Q: What is the target, and where is its binding site?

A: It is an AtuA-like ferredoxin-fold domain-containing protein from Pseudomonadota. The site spans several strands and the helices and loop beside them.

Q: Here is the target sequence: MSNPLTVAIPLHAIAHARSGDKGNHSNICLFAYRPEHYAILQAQVTEQSVAQLFSGRRPSAVRRYLLPLLGGMNFLIENVLDGGVNESLNLDMHGKALSSYLLSMLVQLPPALLPAAGHDGHHPHTG

And here is the starting design, a 68-residue minibinder: QRFFFGEEFSDSEFRFLLDLFYEAVETGDEELALRVAQELLYIRRNGRLPSDPEVRRDFEGLLLIFNQ

Folding the sequences together gives this model.
Amino acid sequence: MSNPLTVAIPLHAIAHARSGDKGNHSNICLFAYRPEHYAILQAQVTEQSVAQLFSGRRPSAVRRYLLPLLGGMNFLIENVLDGGVNESLNLDMHGKALSSYLLSMLVQLPPALLPAAGHDGHHPHTG
Amino acid sequence: QRFFFGEEFSDSEFRFLLDLFYEAVETGDEELALRVAQELLYIRRNGRLPSDPEVRRDFEGLLLIFNQ
């Protein structure tokens, strides 16, 4: 649901994520770059929004574990690597692709909370 | 108390601490995750960066989160 006083931005503008695999499951750790953005993540990056984002892979469950002292959260996405699409996704498409895909999610921010042009600090380089 | 002392750190020691941090987060061990994060931050302030680009990328990503 959009608010007319908000701007849509990709999640990677305000957060860092990393993923790992356990069998057919994946976990994705998500951390806000700034404390004022954590409430945005908590409100908008939910079990439901993540399940919708990954629906093409037909996960059997999405569970969210809040880590407020770290400014972050962890998602366990069950059976996401079992391939909800018709073809098997090879190892080249597993963990790293999932965290990058999560970070492409659009979140709505009031303009006062937008990061400065290019962010307050520097984003990690992709290499 | 810190896991390691001194300013000289090998890339394998950085990788071990980063892996331990993410394992602690994955299992919900927030106290361990905070201790490891504090150690990584201390090393950054008193040591040199990892030479491996992947280790450096993960390390610098965590620095942005915890150096505030």
């Amino acid at each position: 649901m959009s608010n007319p006083l908000t701007v849509a931005i990709p999640l990677h503008a305000i957060a860092h994520a990393r993923s790992g695999d356990k069998g057919n499951h994946s976990n994705i750790c998500l951390f806000a770059y700034r404390p004022e953005h954590y409430a945005i993540l908590q409100a908008q990056v939910t079990e439901q929004s993540v399940a919708q984002l990954f629906s093409g892979r037909r996960p059997s469950a999405v569970r969210r574990y809040l880590l407020p002292l770290l400014g972050g959260m962890n998602f366990l996405i069950e059976n996401v690597l079992d391939g909800g699409v018709n073809e098997s996704l090879n190892l080249d498409m597993h963990g790293k692709a999932l965290s990058s895909y999560l970070l492409s999610m659009l979140v709505q921010l009031p303009p006062a909370l937008l990061p400065a042009a290019g962010h307050d600090g520097h984003h990690p380089h992709t290499g | 108390q810190r896991f390691f002392f001194g300013e000289e750190f090998s890339d394998s020691e950085f990788r071990f601490l980063l892996d331990l941090f993410y394992e602690a987060v994955e299992t919900g061990d927030e106290e361990l995750a905070l201790r490891v994060a504090q150690e990584l931050l201390y090393i950054r302030r008193n040591g040199r960066l990892p030479s491996d680009p992947e280790v450096r990328r993960d390390f610098e990503g965590l620095l942005l989160i915890f150096n505030q």

How do they meet?

A: The binder's three helices face a surface that includes the target's His16, Arg18, Cys29, Phe31, Tyr33, Leu67, Leu69 and Leu70. All structures and outcomes here are computed, not measured, with each effect based on a model's assessment of the interface.

Q: The first trial is p.Asp19Gly. The binder's Asp19, in helix 1, forms a salt bridge with the target's Arg18. Is the change favourable or unfavourable for predicted binding?

A: Unfavourable, and the model cannot place the variant reliably. Glycine gives up the charge and tends to destabilise helices, so either effect could be responsible. The starting design stays.

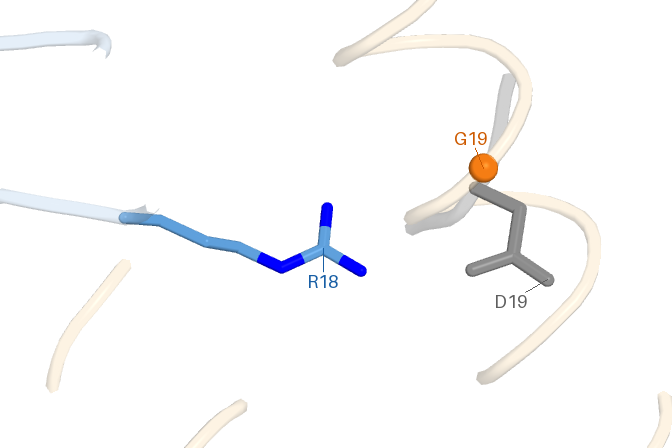
The p.Asp19Gly change overlaid on the earlier pose near the target's Arg18, with the old side chain gray, the new one orange and target residues blue. In every panel, a dashed line is a polar contact in that particular model; only those that persist from model to model count as bonds in the text.

Q: Next is p.Asn67Gly, in the binder's closing loop, where Asn67 has no steady target contact. What happens to predicted affinity?

A: It rises, making this the best design so far. Gly67 has no steady contact either, but the binder's Val25 gains packing on the target's Asn74, while its Tyr22 loses a hydrogen bond to the target's His16. Glycine's flexibility may let the binder settle differently.

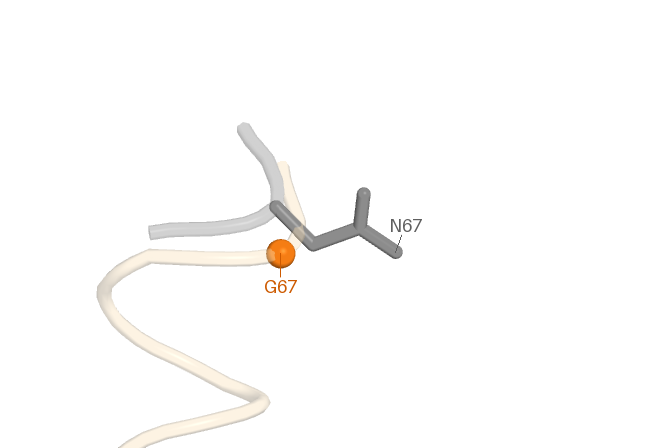
The p.Asn67Gly change, with no target residue close enough to draw.

Q: The binder's Leu64, in helix 3, packs against the target's Tyr33. Would p.Leu64Arg be expected to bind better or worse than the best design so far?

A: Far worse, with no dependable pose. In this sequence, a long, charged side chain may disturb the packing by the ring, though there are no modelled contacts to confirm that. Leu64 stays.

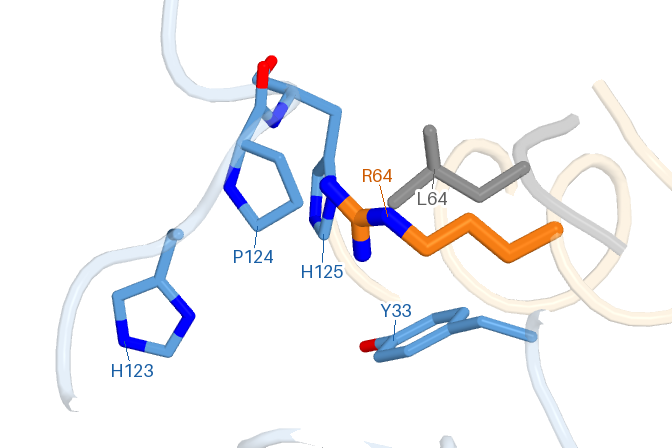
The p.Leu64Arg change overlaid on the earlier pose, near the target's Tyr33, His123, Pro124 and His125.

Q: In binder helix 1, Glu26 makes a salt bridge with the target's Lys22, and both hydrogen-bonds to and packs against its Asn27. Is the p.Glu26Val variant predicted to be a stronger binder?

A: Yes, stronger, and it joins Gly67 in the best design so far. Val26 only grazes the target's Asn27 and Asn74, and the binder's Val25 loses its packing on Asn74. These losses don't explain the gain, but they suggest that Glu26's polar contacts are dispensable.

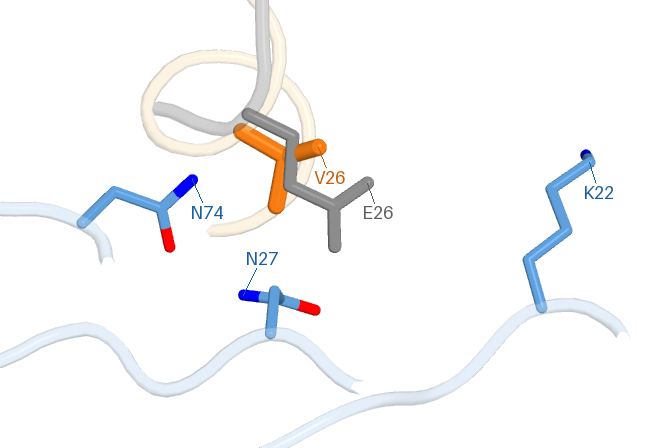
The p.Glu26Val change beside the target's Lys22, Asn27 and Asn74.

Q: The binder's Gly67 still has no steady partner on the target. True or false: restoring asparagine with p.Gly67Asn would boost predicted affinity.

A: False; it drops sharply, and the pose becomes uncertain. Glycine is thus preferred with either residue at binder position 26, perhaps for the backbone shapes it allows. Gly67 stays.

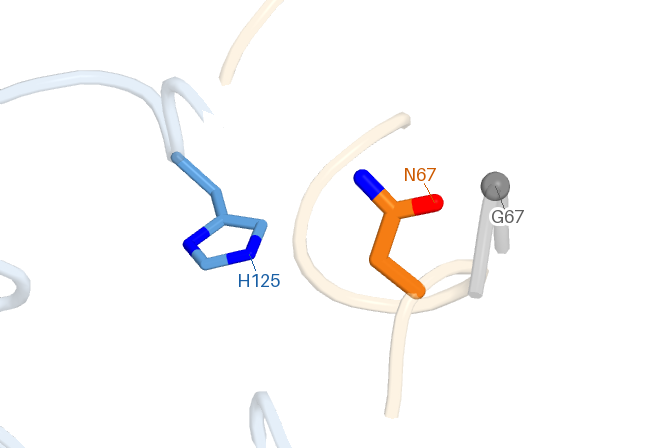
The p.Gly67Asn change overlaid on the earlier pose, near the target's His125.

Q: Asp58, in binder helix 3, hydrogen-bonds to the target's His16 and packs against its Arg18, with which it also forms a salt bridge. Where does p.Asp58Glu land relative to the best design so far?

A: On par in the predictions, so Asp58 stays. Glu58 keeps the packing and salt bridge with Arg18 but loses the bond to His16. The shared negative charge probably matters more than exact length.

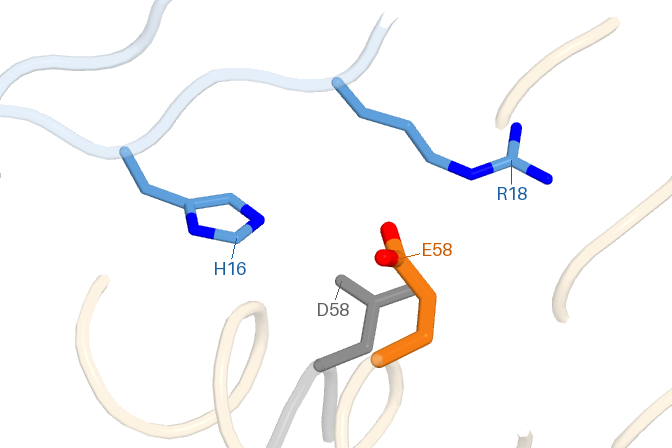
The p.Asp58Glu change beside the target's His16 and Arg18.

Q: Take the same Asp58, facing the target's His16 and Arg18. Is p.Asp58Trp favourable or unfavourable for predicted binding?

A: Strongly unfavourable, with no trustworthy pose, so it is dropped. Tryptophan is bulky and cannot form the salt bridge that both acids make, so crowding and lost charge are each plausible causes.

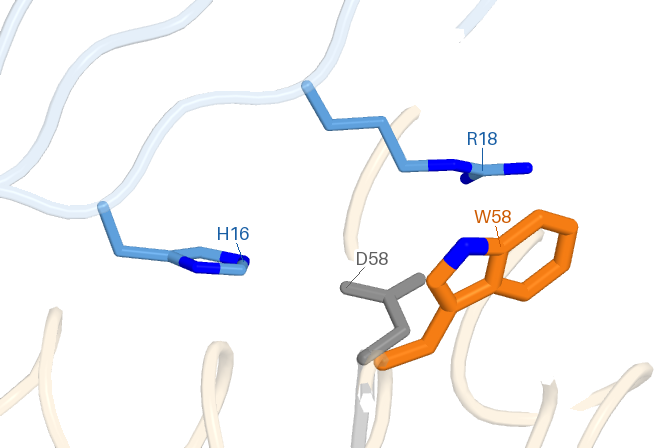
The p.Asp58Trp change overlaid on the earlier pose, by the target's His16 and Arg18.

Q: Now p.Leu64Arg is tried with Val26 present. The binder's Leu64 here packs against the target's Tyr33, His119 and Pro124. How does predicted affinity respond?

A: It rises, and Arg64 enters the best design so far. Of those contacts it keeps only Tyr33, and arginine can suit an aromatic neighbour through its long chain and flat, charged tip. Yet the earlier attempt differs only in having Glu26, so the benefit appears to depend on context, in a way the contacts don't explain.

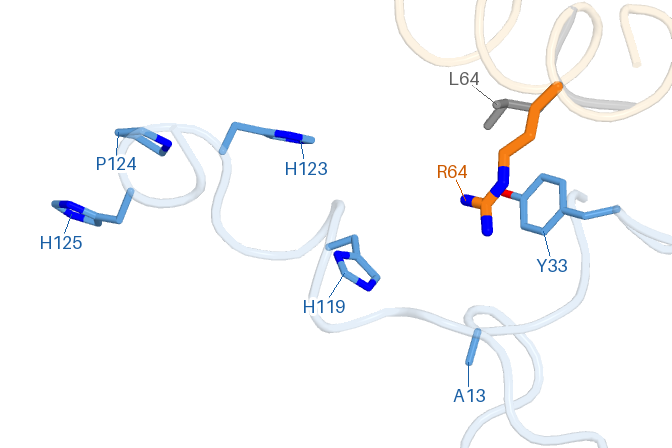
The p.Leu64Arg change among the target's Ala13, Tyr33, His119, His123, Pro124 and His125.

Q: Tyr42, in binder helix 2, makes no steady contact with the target. Would p.Tyr42Ser be expected to bind better or worse than the best design so far?

A: Much worse, so Tyr42 stays. Ser42 has no steady contact either, and the binder's Val26 actually gains packing on the target's Asn27. The interface offers no explanation; the ring may support the binder's own fold.

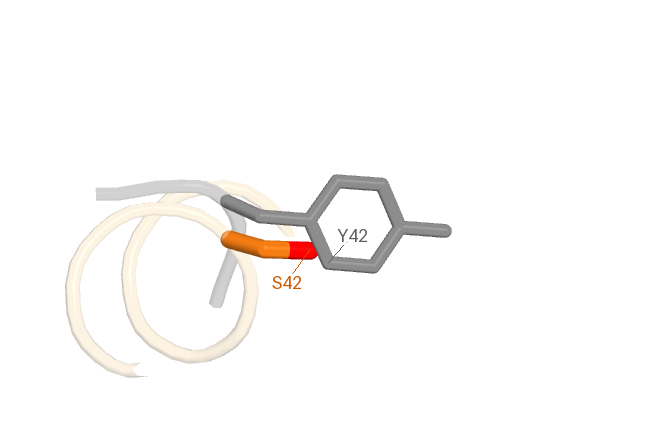
The p.Tyr42Ser change, with no target residue near enough to show.

Q: The binder's Leu18, in helix 1, just brushes the target's Arg18. Does p.Leu18Lys make a stronger binder in the model?

A: No, a far weaker one, without a settled pose. Lysine would bring a positive charge near Arg18, and may also disrupt hydrophobic packing within the binder. Leu18 is kept.

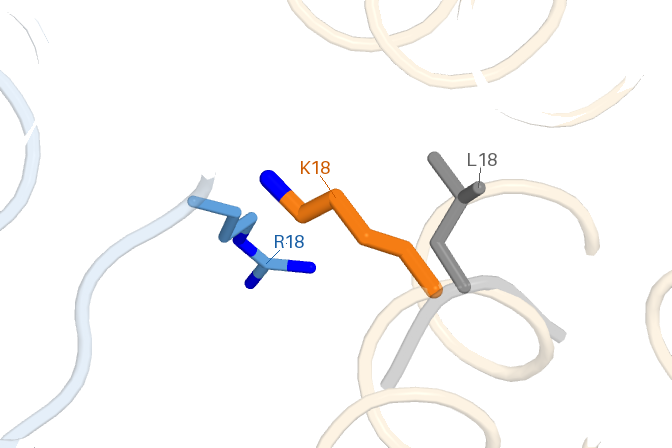
The p.Leu18Lys change overlaid on the earlier pose, next to the target's Arg18.

Q: Phe66, in binder helix 3, rests against the target's Leu70. True or false: p.Phe66Ser would raise predicted affinity.

A: False; it falls steeply, and no reliable pose emerges. A small polar serine probably cannot cover the leucine as the hydrophobic ring does. Phe66 remains.

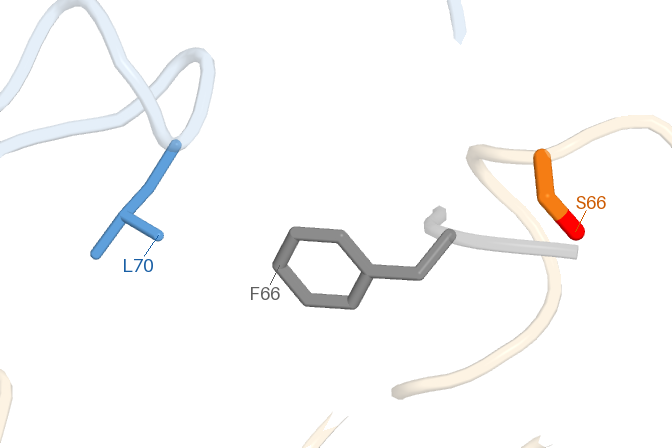
The p.Phe66Ser change overlaid on the earlier pose, beside the target's Leu70.

Q: Val25, in binder helix 1, packs against the target's Cys29 and Phe31. Where does the model place p.Val25Gly relative to the best design so far?

A: Far below it, with the pose in doubt. Removing the side chain likely leaves a gap over this hydrophobic patch and loosens the helix. Val25 stays.

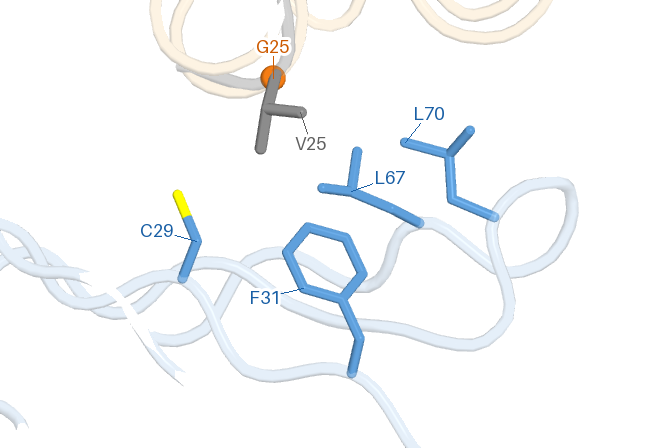
The p.Val25Gly change overlaid on the earlier pose, by the target's Cys29, Phe31, Leu67 and Leu70.

Q: Gly28, in the loop between the binder's first two helices, lightly touches the target's Leu67. Is p.Gly28Lys favourable or unfavourable for predicted binding?

A: Very unfavourable, and the model finds no convincing placement. The turn may need glycine's backbone freedom, or lysine may crowd Leu67. Gly28 is retained.

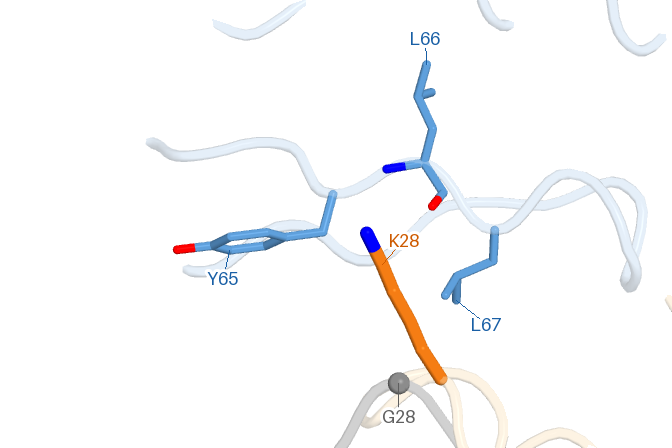
The p.Gly28Lys change overlaid on the earlier pose, near the target's Tyr65, Leu66 and Leu67.

Q: The binder's Arg64 lies against the target's Tyr33. What does p.Arg64Met do to predicted affinity?

A: It falls a long way, so Arg64 stays. Met64 still packs on Tyr33, but the binder's Asp58 loses its hydrogen bond to the target's His16. That loss alone is a doubtful cause, since Glu58 does without the bond. With Val26 present, arginine outperforms both leucine and methionine, hinting that its charged tip helps in this setting.

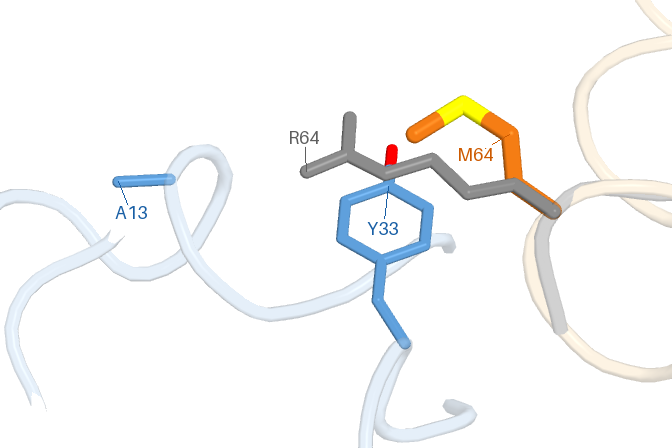
The p.Arg64Met change beside the target's Ala13 and Tyr33.

Q: Ile65, in binder helix 3, packs against the target's His16, Phe31 and Tyr33. Would p.Ile65Phe be predicted to bind better or worse than the best design so far?

A: Far worse, and Ile65 stays. Phe65 contacts the target's Ala32, Leu70 and Gly71 instead, while the binder's Val25 picks up the target's Leu67. The ring seems too large for isoleucine's place, and its new contacts apparently don't compensate.

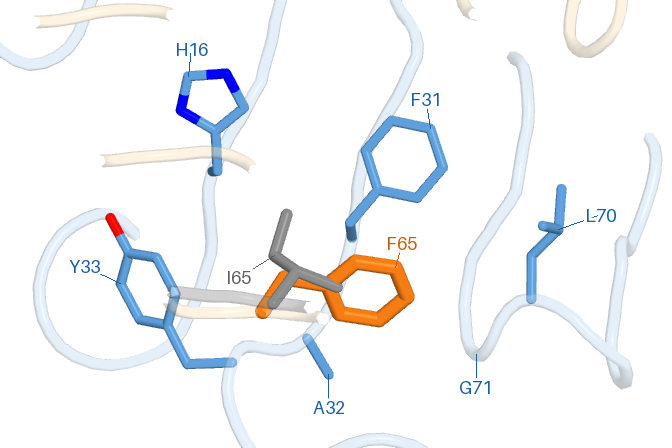
The p.Ile65Phe change among the target's His16, Phe31, Ala32, Tyr33, Leu70 and Gly71.

Q: Leu62, also in binder helix 3, skims the target's His16. Is p.Leu62Ile a stronger binder in the predictions?

A: No, it is expected to bind about as well, and Leu62 stays. Ile62 has no steady target contact, which suggests that the light touch contributes little and a similar hydrophobic residue will serve.

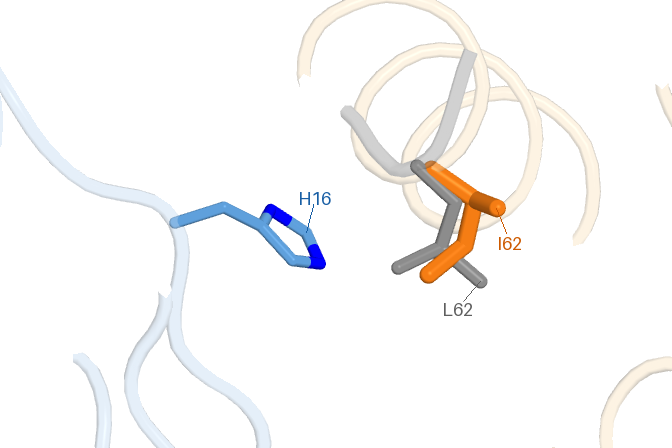
The p.Leu62Ile change near the target's His16.

Q: Leu32, in binder helix 2, has no steady contact with the target. True or false: p.Leu32Lys would boost predicted affinity.

A: True, it goes up, and the change is kept. Lys32 has no steady contact either, so the interface doesn't account for the gain. If the position is exposed, lysine may suit the surrounding water better.

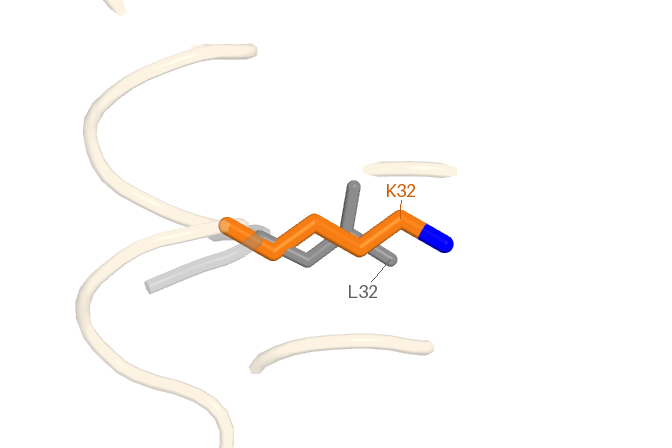
The p.Leu32Lys change, with no target residue within drawing range.

Q: Which design is best overall?

A: The one carrying p.Glu26Val, p.Leu32Lys, p.Leu64Arg and p.Asn67Gly. Its predicted binding is far better than the starting design's, and its interface is modelled with confidence.

Its sequence is: QRFFFGEEFSDSEFRFLLDLFYEAVVTGDEEKALRVAQELLYIRRNGRLPSDPEVRRDFEGLLRIFGQ

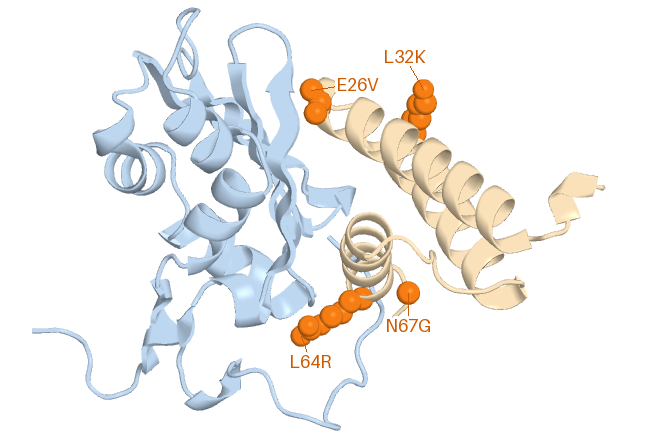
The final complex, with the target pale blue, the binder pale orange and the side chains that differ from the start as orange spheres.

Q: What does this target want from a binder?

A: The predictions favour hydrophobic cover for its Cys29, Phe31 and Leu70, supplied by the binder's Phe21, Val25, Ala33, Leu34, Ile65 and Phe66. Size appears to matter: valine beats glycine at 25, isoleucine beats phenylalanine at 65, and phenylalanine beats serine at 66.

They also favour an acid at binder position 58 facing the target's Arg18 and, once Val26 is present, arginine at 64 against the target's Tyr33. The binder's Tyr22 hydrogen-bonds to the target's His16, and its Glu30 to the backbone of the target's Leu69, though no trial changes either.

Where the binder makes little or no contact, the predictions prefer glycine at 28 and 67, valine at 26, lysine at 32 and tyrosine at 42. They argue against glycine at 19 and, close to the target's Arg18, against lysine at 18 or tryptophan at 58.